The target is the DNA mismatch repair protein MutT from Planctomycetales, possibly a single domain of it.

Target sequence: MDSESIEKTCRFCPRCGREAEDQGCVPFRCTQCGFANFFGPVAAVGGLVTNQQGELLLVRRAREPGKGKWGLPGGFVDRDETIEQALSREVLEETNLHVSEATYLTSFPNLYDYAGVVSPVIDLFYLCHVIDQAAIQLADGELDSFMWVKPTPKHLSEMAFPSNRRAIERWLSGS

Starting nanobody, numbered sequentially along the chain: QVQLQESGGGLVQAGGSLRLSCAASGNSDIINDLGWYRQAPGKEREFVAAIFSRDRTHYADSVKGRFTISRDNAKNTVYLQMNSLKPEDTAVYYCASPLLKYWGQGTQVTVSS

Here is the predicted structure of the unmutated complex.
């Protein structure tokens, strides 16, 4: 399956419609109207949710991409959200858990392939505690299983996304 | 410094309605991550509803279809419209942003059978 970088899709200026003279350049700059697009990464958050026993919450994807593989709860930051607001919202929506404490851990670049177009993403990872882990309830159709574990290499090999694996590795090496 | 003030609680018969208000002061961003939580005597505090940016909402299963959370940005206020109230909805209701560690003082809702 052939995917293309988002900057290569700009054959015409989205503002004035003039044919692009420098297709595939970052940034795109329209020579007619001055429109520019920098193709900056979309921000996403991921939560390393831990319990008092030092176990990490892993969730299993119920649909593609990565169906049956594991990951961290999280998702894209919406416009008009802070990173912290997006973290609280995504963890709540996916797991019914309420983040009560969050500390920045690390970030990693990622690539998001949607409909054959690849866009840059920056994944921001936070160490999280929640009010009541017993309240966990996974979002139907998005996630189908969860586990609280002290991650092993086997767990890391079953992660759907390299950024999530790398974040967990960073957490394990810093503790 | 953020302050959250709940109001609108009271006594109501089963099947009735109440509207709770949470006025926020000191930080306009907080109304993009406010929720309602409740605690009945002898029970753990539980989630009721939350509202996020762009009016994205999330509800506990026990209140879906009966409760509606909303926001008035001009008044920096979040509301909880509670319809078809049941005796098991009896609790102290708190407005909160748990991650930012802001909690209101609570307002009592009592639903009589």
């Amino acid at each position: 399956m052939d995917s293309e970088s988002i900057e290569k899709t700009c054959r015409f200026c989205p503002r004035c419609g003039r044919e692009a003279e420098d297709q595939g350049c970052v940034p795109f700059r329209c020579t007619q109207c001055g429109f520019a697009n920098f193709f900056g990464p979309v921000a996403a958050v991921g939560g390393l949710v831990t319990n008092q026993q030092g176990e990490l919450l892993l969730v299993r994807r119920a649909r593609e991409p990565g169906k049956g593989k594991w990951g961290l709860p999280g998702g894209f930051v919406d416009r008009d959200e802070t990173i912290e607001q997006a973290l609280s919202r995504e963890v709540l929506e996916e797991t019914n858990l309420h983040v009560s404490e969050a500390t920045y851990l690390t970030s990693f670049p990622n690539l998001y392939d949607y409909a054959g177009v690849v866009s840059p993403v920056i994944d921001l990872f936070y160490l999280c505690h929640v009010i009541d882990q017993a309240a966990i309830q996974l979002a139907d159709g998005e996630l189908d299983s969860f586990m609280w574990v002290k991650p092993t290499p086997k767990h890391l090999s079953e992660m759907a996304f390299p950024s999530n694996r790398r974040a967990i590795e960073r957490w394990l090496s810093g503790s | 410094q953020v302050q959250l003030q709940e109001s609108g609680g009271g006594l109501v018969q089963a099947g009735g309605s109440l509207r709770l208000s949470c006025a926020a002061s000191g930080n306009s961003d907080i109304i993009n991550d406010l929720g309602w939580y409740r605690q009945a005597p002898g029970k753990e505090r539980e989630f009721v509803a939350a509202i996020f940016s762009r009016d994205r909402t999330h509800y506990a299963d026990s209140v879906k279809g009966r409760f509606t959370i909303s926001r008035d940005n001009a008044k920096n206020t979040v509301y909880l419209q509670m319809n078809s109230l049941k005796p098991e909805d009896t609790a102290v209701y708190y407005c909160a942003s748990p991650l930012l560690k802001y909690w209101g003082q609570g307002t009592q809702v009592t639903v009589s059978s």

Each effect reported here rests on how a model scores a predicted interface, so structures and outcomes alike are computed, not measured.

The first step, F52E in the binder's CDR2, scores below the starting design, which remains the baseline. F52 lies against target R89 and L92, whereas the variant has no reliable predicted pose. An aromatic ring probably suits the leucine and the arginine's aliphatic stem better than a carboxylate does.

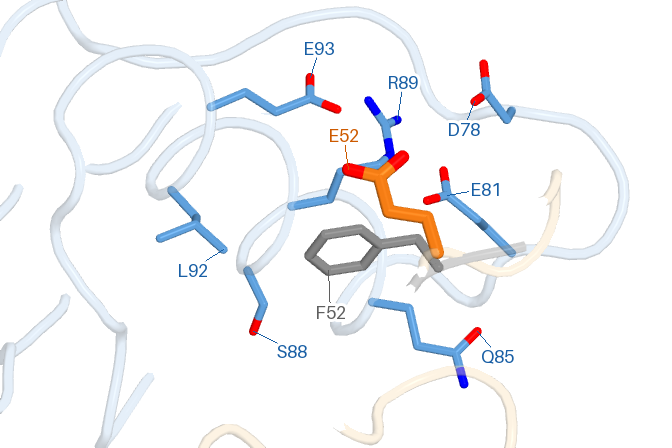
F52E overlaid on the earlier pose near target R89 and L92, with the old side chain gray, the new one orange and target residues blue. Dashes in these pictures mark polar contacts in a single prediction; the text goes by what most predictions agree on, which may be fewer bonds.

With P98T/L100F in CDR3, the design scores above the baseline and replaces it. P98 rested on target I131, while T98 lies against target E84 and Q85. L100 had no consistent partner, but F100 reaches target H98, S100 and I131. Binder L99 loses its contact with target E101. The ring plausibly covers more surface while threonine suits the polar helix face, though this step cannot separate their contributions.

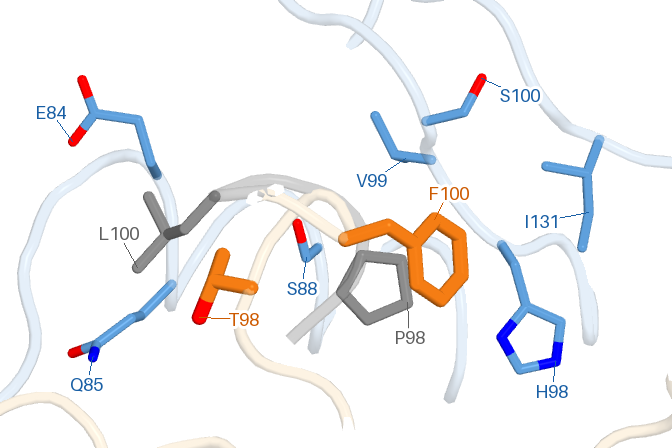
P98T/L100F near target E84, Q85, H98, S100 and I131, with the old binder overlaid on the new pose.

D29N/A50V, in CDR1 and CDR2, also scores above the baseline and is carried forward. Binder residue 29 keeps its backbone hydrogen bond to target Q85, residue 50 still only grazes target L92, and framework F47 loses contact with that leucine. These contacts do not explain the gain. Removing a negative charge near target D80 may help, but neither substitution is tested alone.

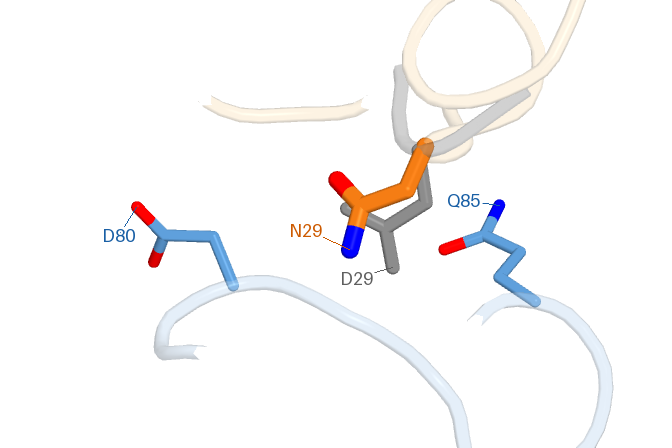
D29N beside target D80 and Q85.

T98V scores below the baseline and is dropped. In this CDR3 position, valine keeps the contact with target Q85 but loses E84, and a new hydrogen bond from binder S53 to target E81 does not compensate. The two side chains are similar in shape, which suggests that threonine's hydroxyl is a better neighbor for these polar residues than a methyl group.

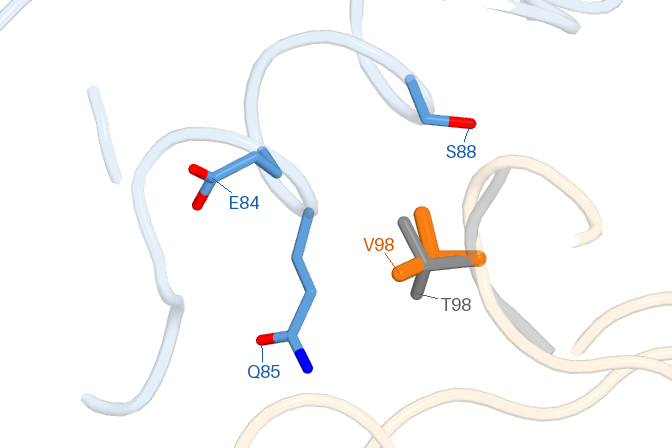
T98V beside target E84, Q85 and S88.

The next step, S53D/L99R, scores far below the baseline. In CDR2, S53 sat at the edge of target D78, R79 and E81, and in CDR3, L99 nestled against target E84, V99 and A102. The variant cannot be placed with confidence. Aspartate may be repelled by the acidic loop, and arginine may fit poorly in a partly nonpolar site, but either could be responsible.

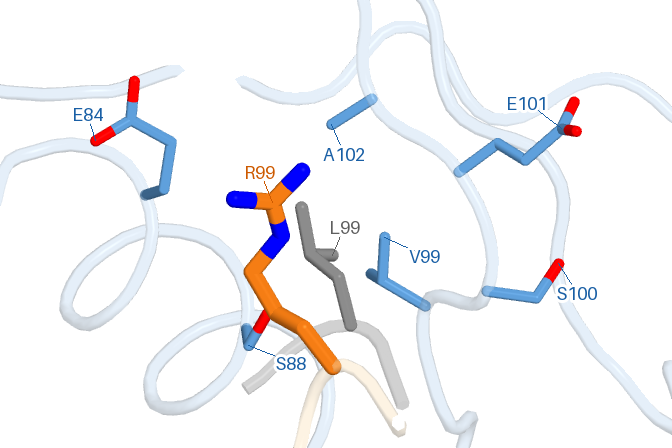
L99R among target E84, V99 and A102.

For S53N/R56S, both in CDR2, the score is again far below the baseline. N53 gains a hydrogen bond to the backbone of target R79. However, R56 had formed a salt bridge with target D78 and lain along R89 despite their like charges, and S56 merely brushes target E93. Binder D33 also ends up near the like charge of target E81. Losing the long, charged arginine is a plausible cost, although it is not isolated.

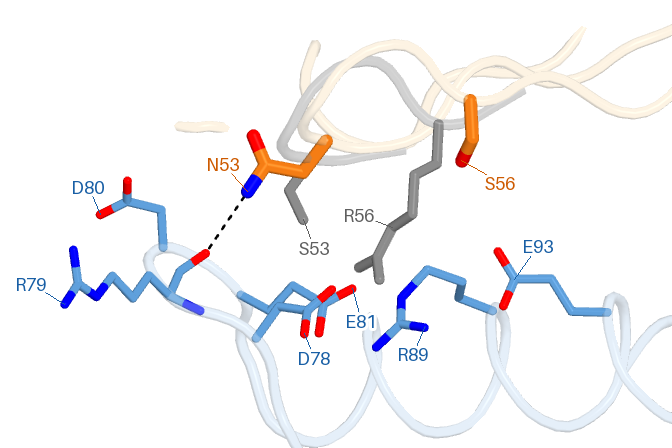
S53N/R56S near target D78, R79, R89 and E93.

R54W/L99N scores far below the baseline as well. In CDR2, tryptophan trades a salt bridge with target D78 for packing against R79. In CDR3, N99 only skims the target where leucine fitted against E84, V99 and A102, and its neighbors loosen too: T98 leaves target E84 and Q85, and F100 leaves target S100. New contacts from binder Y37 to target H98 and binder V50 to target L92 do not make up for this. The pattern suggests that L99 helps seat CDR3, though the lost salt bridge may also count.

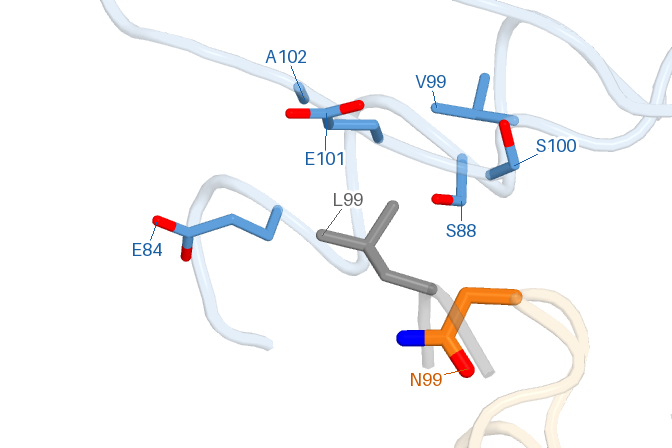
L99N among target E84, V99, S100 and A102.

Combining N29D/T98V gives a score far below the baseline. D29 loses the backbone hydrogen bond to target Q85, V98 contacts target S88 instead of E84 and Q85, and binder N32 loses its hydrogen bond to the backbone of target D80. Since T98V alone cost less, the aspartate appears to add a penalty, perhaps by returning negative charge to this acidic region.

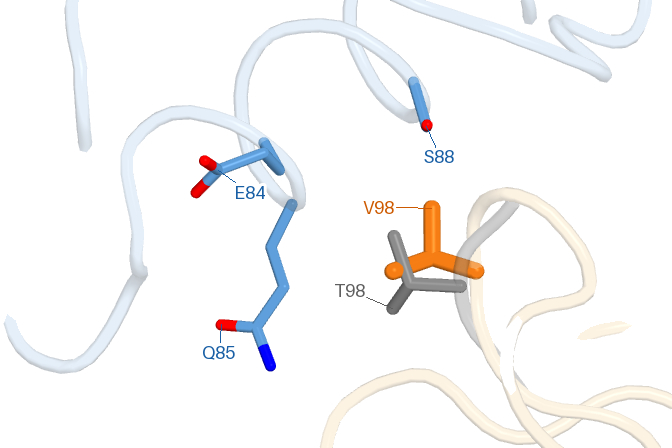
T98V near target E84, Q85 and S88.

T98V/F100L likewise scores far below the baseline. V98 lies against target Q85 and S88 but not E84, and binder N32 again loses its bond to target D80. L100 retains phenylalanine's contacts with target S100 and I131, so the partners at that position do not explain why the drop exceeds that of T98V alone. The broader ring may simply cover them better.

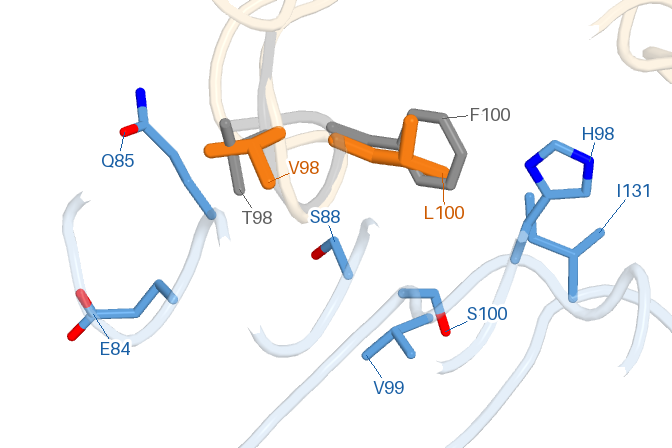
T98V/F100L near target E84, Q85, S88, S100 and I131.

The variant N29D/F100A scores far below the baseline. D29 once more makes only marginal contact with target Q85, A100 has no lasting contact where the ring met target S100 and I131, and binder T98 loses target E84. Alanine is probably too short to reach this surface, though the aspartate may share the blame.

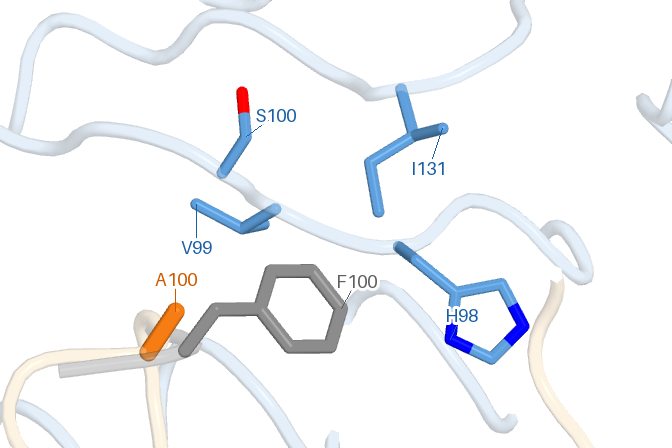
F100A near target H98, S100 and I131.

On its own, N32S in CDR1 scores below the baseline. Asparagine formed a hydrogen bond to the backbone of target D80, whereas serine only grazes D80 and Q85, and binder D33 comes close to the like charge of target E81. The longer amide seems to supply the reach that this bond requires.

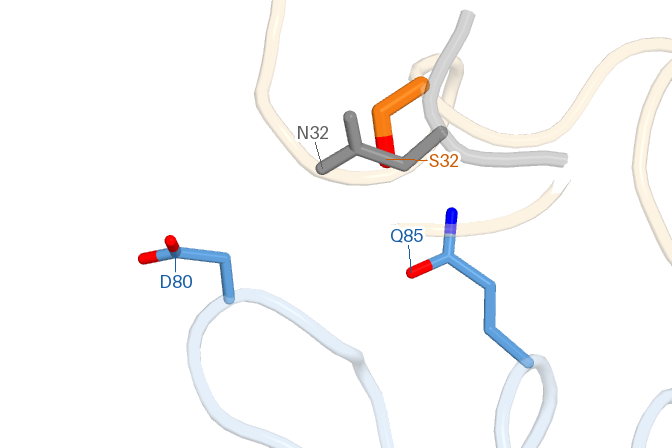
N32S beside target D80 and Q85.

D33G, at the adjacent CDR1 position, scores far above the baseline and takes its place. Glycine gives up most of aspartate's contact with target Q85, but other residues gain. Binder N29 adds hydrogen bonds to Q85 and to the backbone of target D80, and binder F52 extends its packing to target S88. Removing the side chain probably lets the loops settle more closely, and it eliminates a negative charge near target E81.

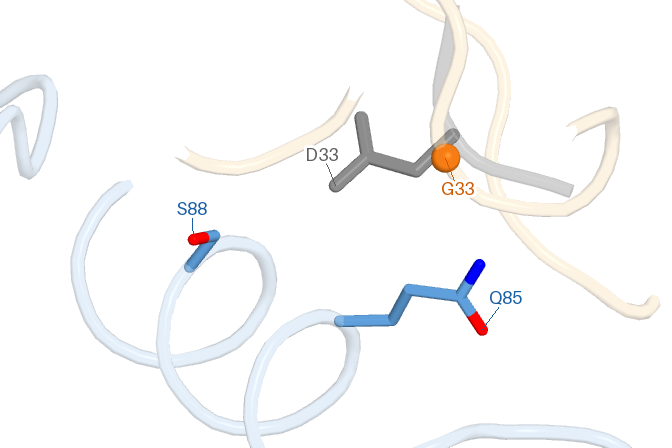
D33G beside target Q85 and S88.

Against this new baseline, S53K scores far below. Lysine lies on target D80, where serine had only skirted the loop, but forms no salt bridge. Binder N29 loses a hydrogen bond to target Q85, and binder N32 exchanges its bond to the D80 backbone for one to Q85. The longer side chain appears to disturb CDR1's hydrogen bonds, even though its charge should suit the acidic loop.

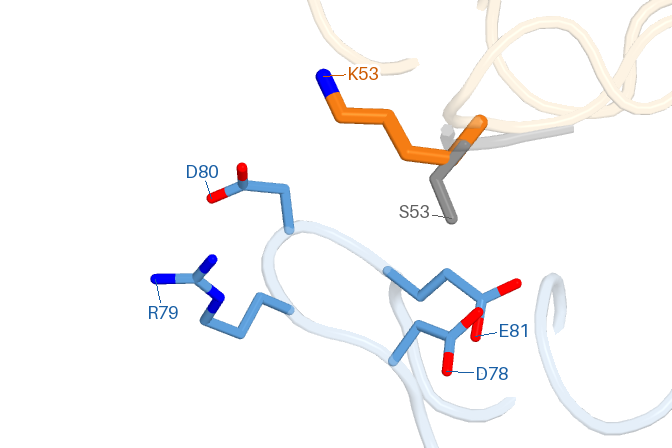
S53K beside target D78, R79, D80 and E81.

G33Q/L99D scores far below the baseline. Q33 lies against target Q85 and hydrogen bonds to its backbone, but D99 abandons target E84, V99 and A102 and scarcely meets S100. Binder N29 loses a bond to target Q85, F52 loses target S88, and T98 loses target E84. Glutamine may refill the space that glycine freed, while aspartate is chemically ill matched to both E84 and the nonpolar residues beside it.

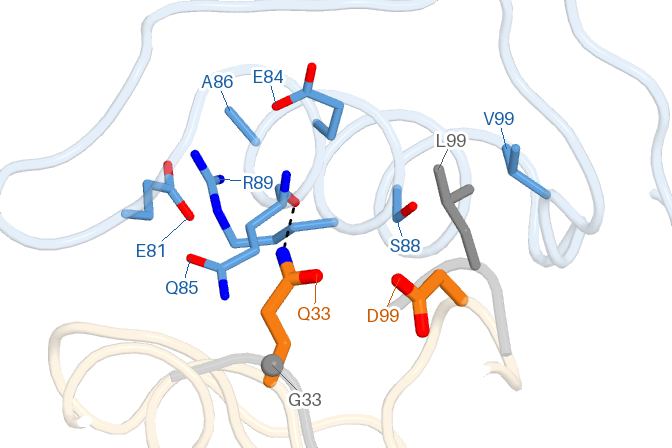
G33Q/L99D near target E84, Q85, S88 and V99.

With N32D/S53R, the score falls far below the baseline. R53 lies against target D80 and E81 without a salt bridge, and D32 makes a backbone hydrogen bond to target Q85 in place of the bond to D80. Binder N29 also loses D80, and binder H58 swaps its hydrogen bond to target N96 for contact with E93. The resemblance to S53K suggests crowding at position 53, to which the new negative charge at 32 may add.

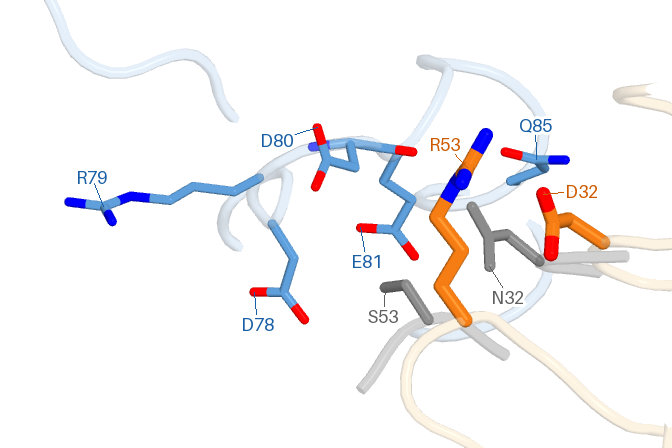
N32D/S53R near target D80, E81 and Q85.

G33P/F52E scores far below the baseline, and the binder shifts on the target. P33 lightly touches target Q85 and S88. E52 hydrogen bonds to target S88 and H98 and keeps L92, but loses the ring's contact with R89. Binder F47 and V50 pick up target I131 and H98, respectively, while N29 and N32 both lose the D80 backbone. F52E was already unfavorable alone, and rigid proline may further hinder CDR1.

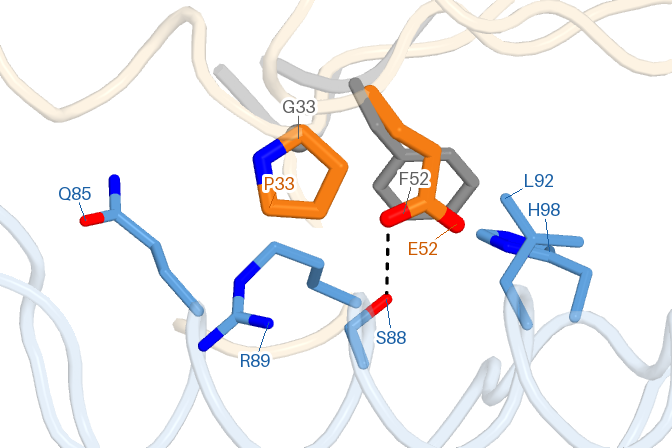
G33P/F52E near target Q85, S88, R89, L92 and H98, with the old binder overlaid on the new pose.

The best design overall carries D29N/D33G/A50V/P98T/L100F. It scores far above the starting nanobody, and its interface is predicted with confidence.

Final sequence: QVQLQESGGGLVQAGGSLRLSCAASGNSNIINGLGWYRQAPGKEREFVAVIFSRDRTHYADSVKGRFTISRDNAKNTVYLQMNSLKPEDTAVYYCASTLFKYWGQGTQVTVSS

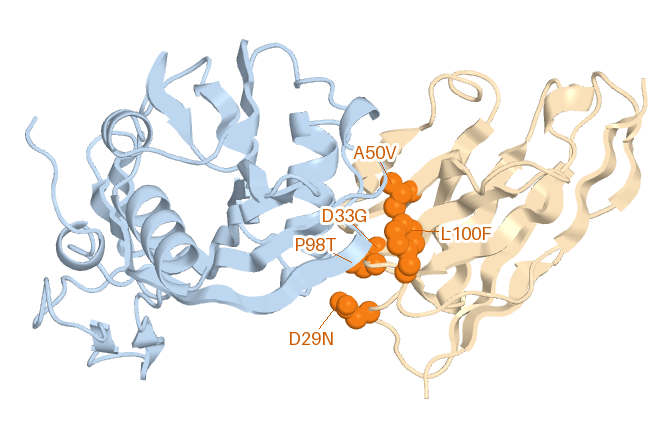
The final complex, with the target pale blue, the binder pale orange and side chains that differ from the start shown as orange spheres.

On this acid-rich site, the predictions favor a CDR1 with neutral hydrogen-bonding side chains and little bulk at position 33. Binder N29 and N32 both bond to the backbone of target D80, and N29 also engages Q85. Glycine at 33 gives the clearest gain from a single substitution.

In CDR2, they favor aromatic F52 against target S88, R89 and L92, a small serine at 53, and R56 paired with target D78. R54 and V50 are retained, but their individual value is unresolved. Binder H58, against target L92 and N96, and framework F47, against target H98, contribute contacts that no substitution tests directly. In CDR3, the preferred pattern is polar T98 against target E84 and Q85, nonpolar L99 against target E84, V99 and A102, and a large aromatic F100 over target S100 and I131.

The predictions argue against acidic residues at binder positions 29, 33 and 52, a shorter side chain at 32, and valine at 98. They also disfavor long basic residues at 53, despite the target's nearby acids. Polar or charged replacements at 99 and smaller residues at 56 or 100 look unfavorable too, although that evidence comes from paired substitutions.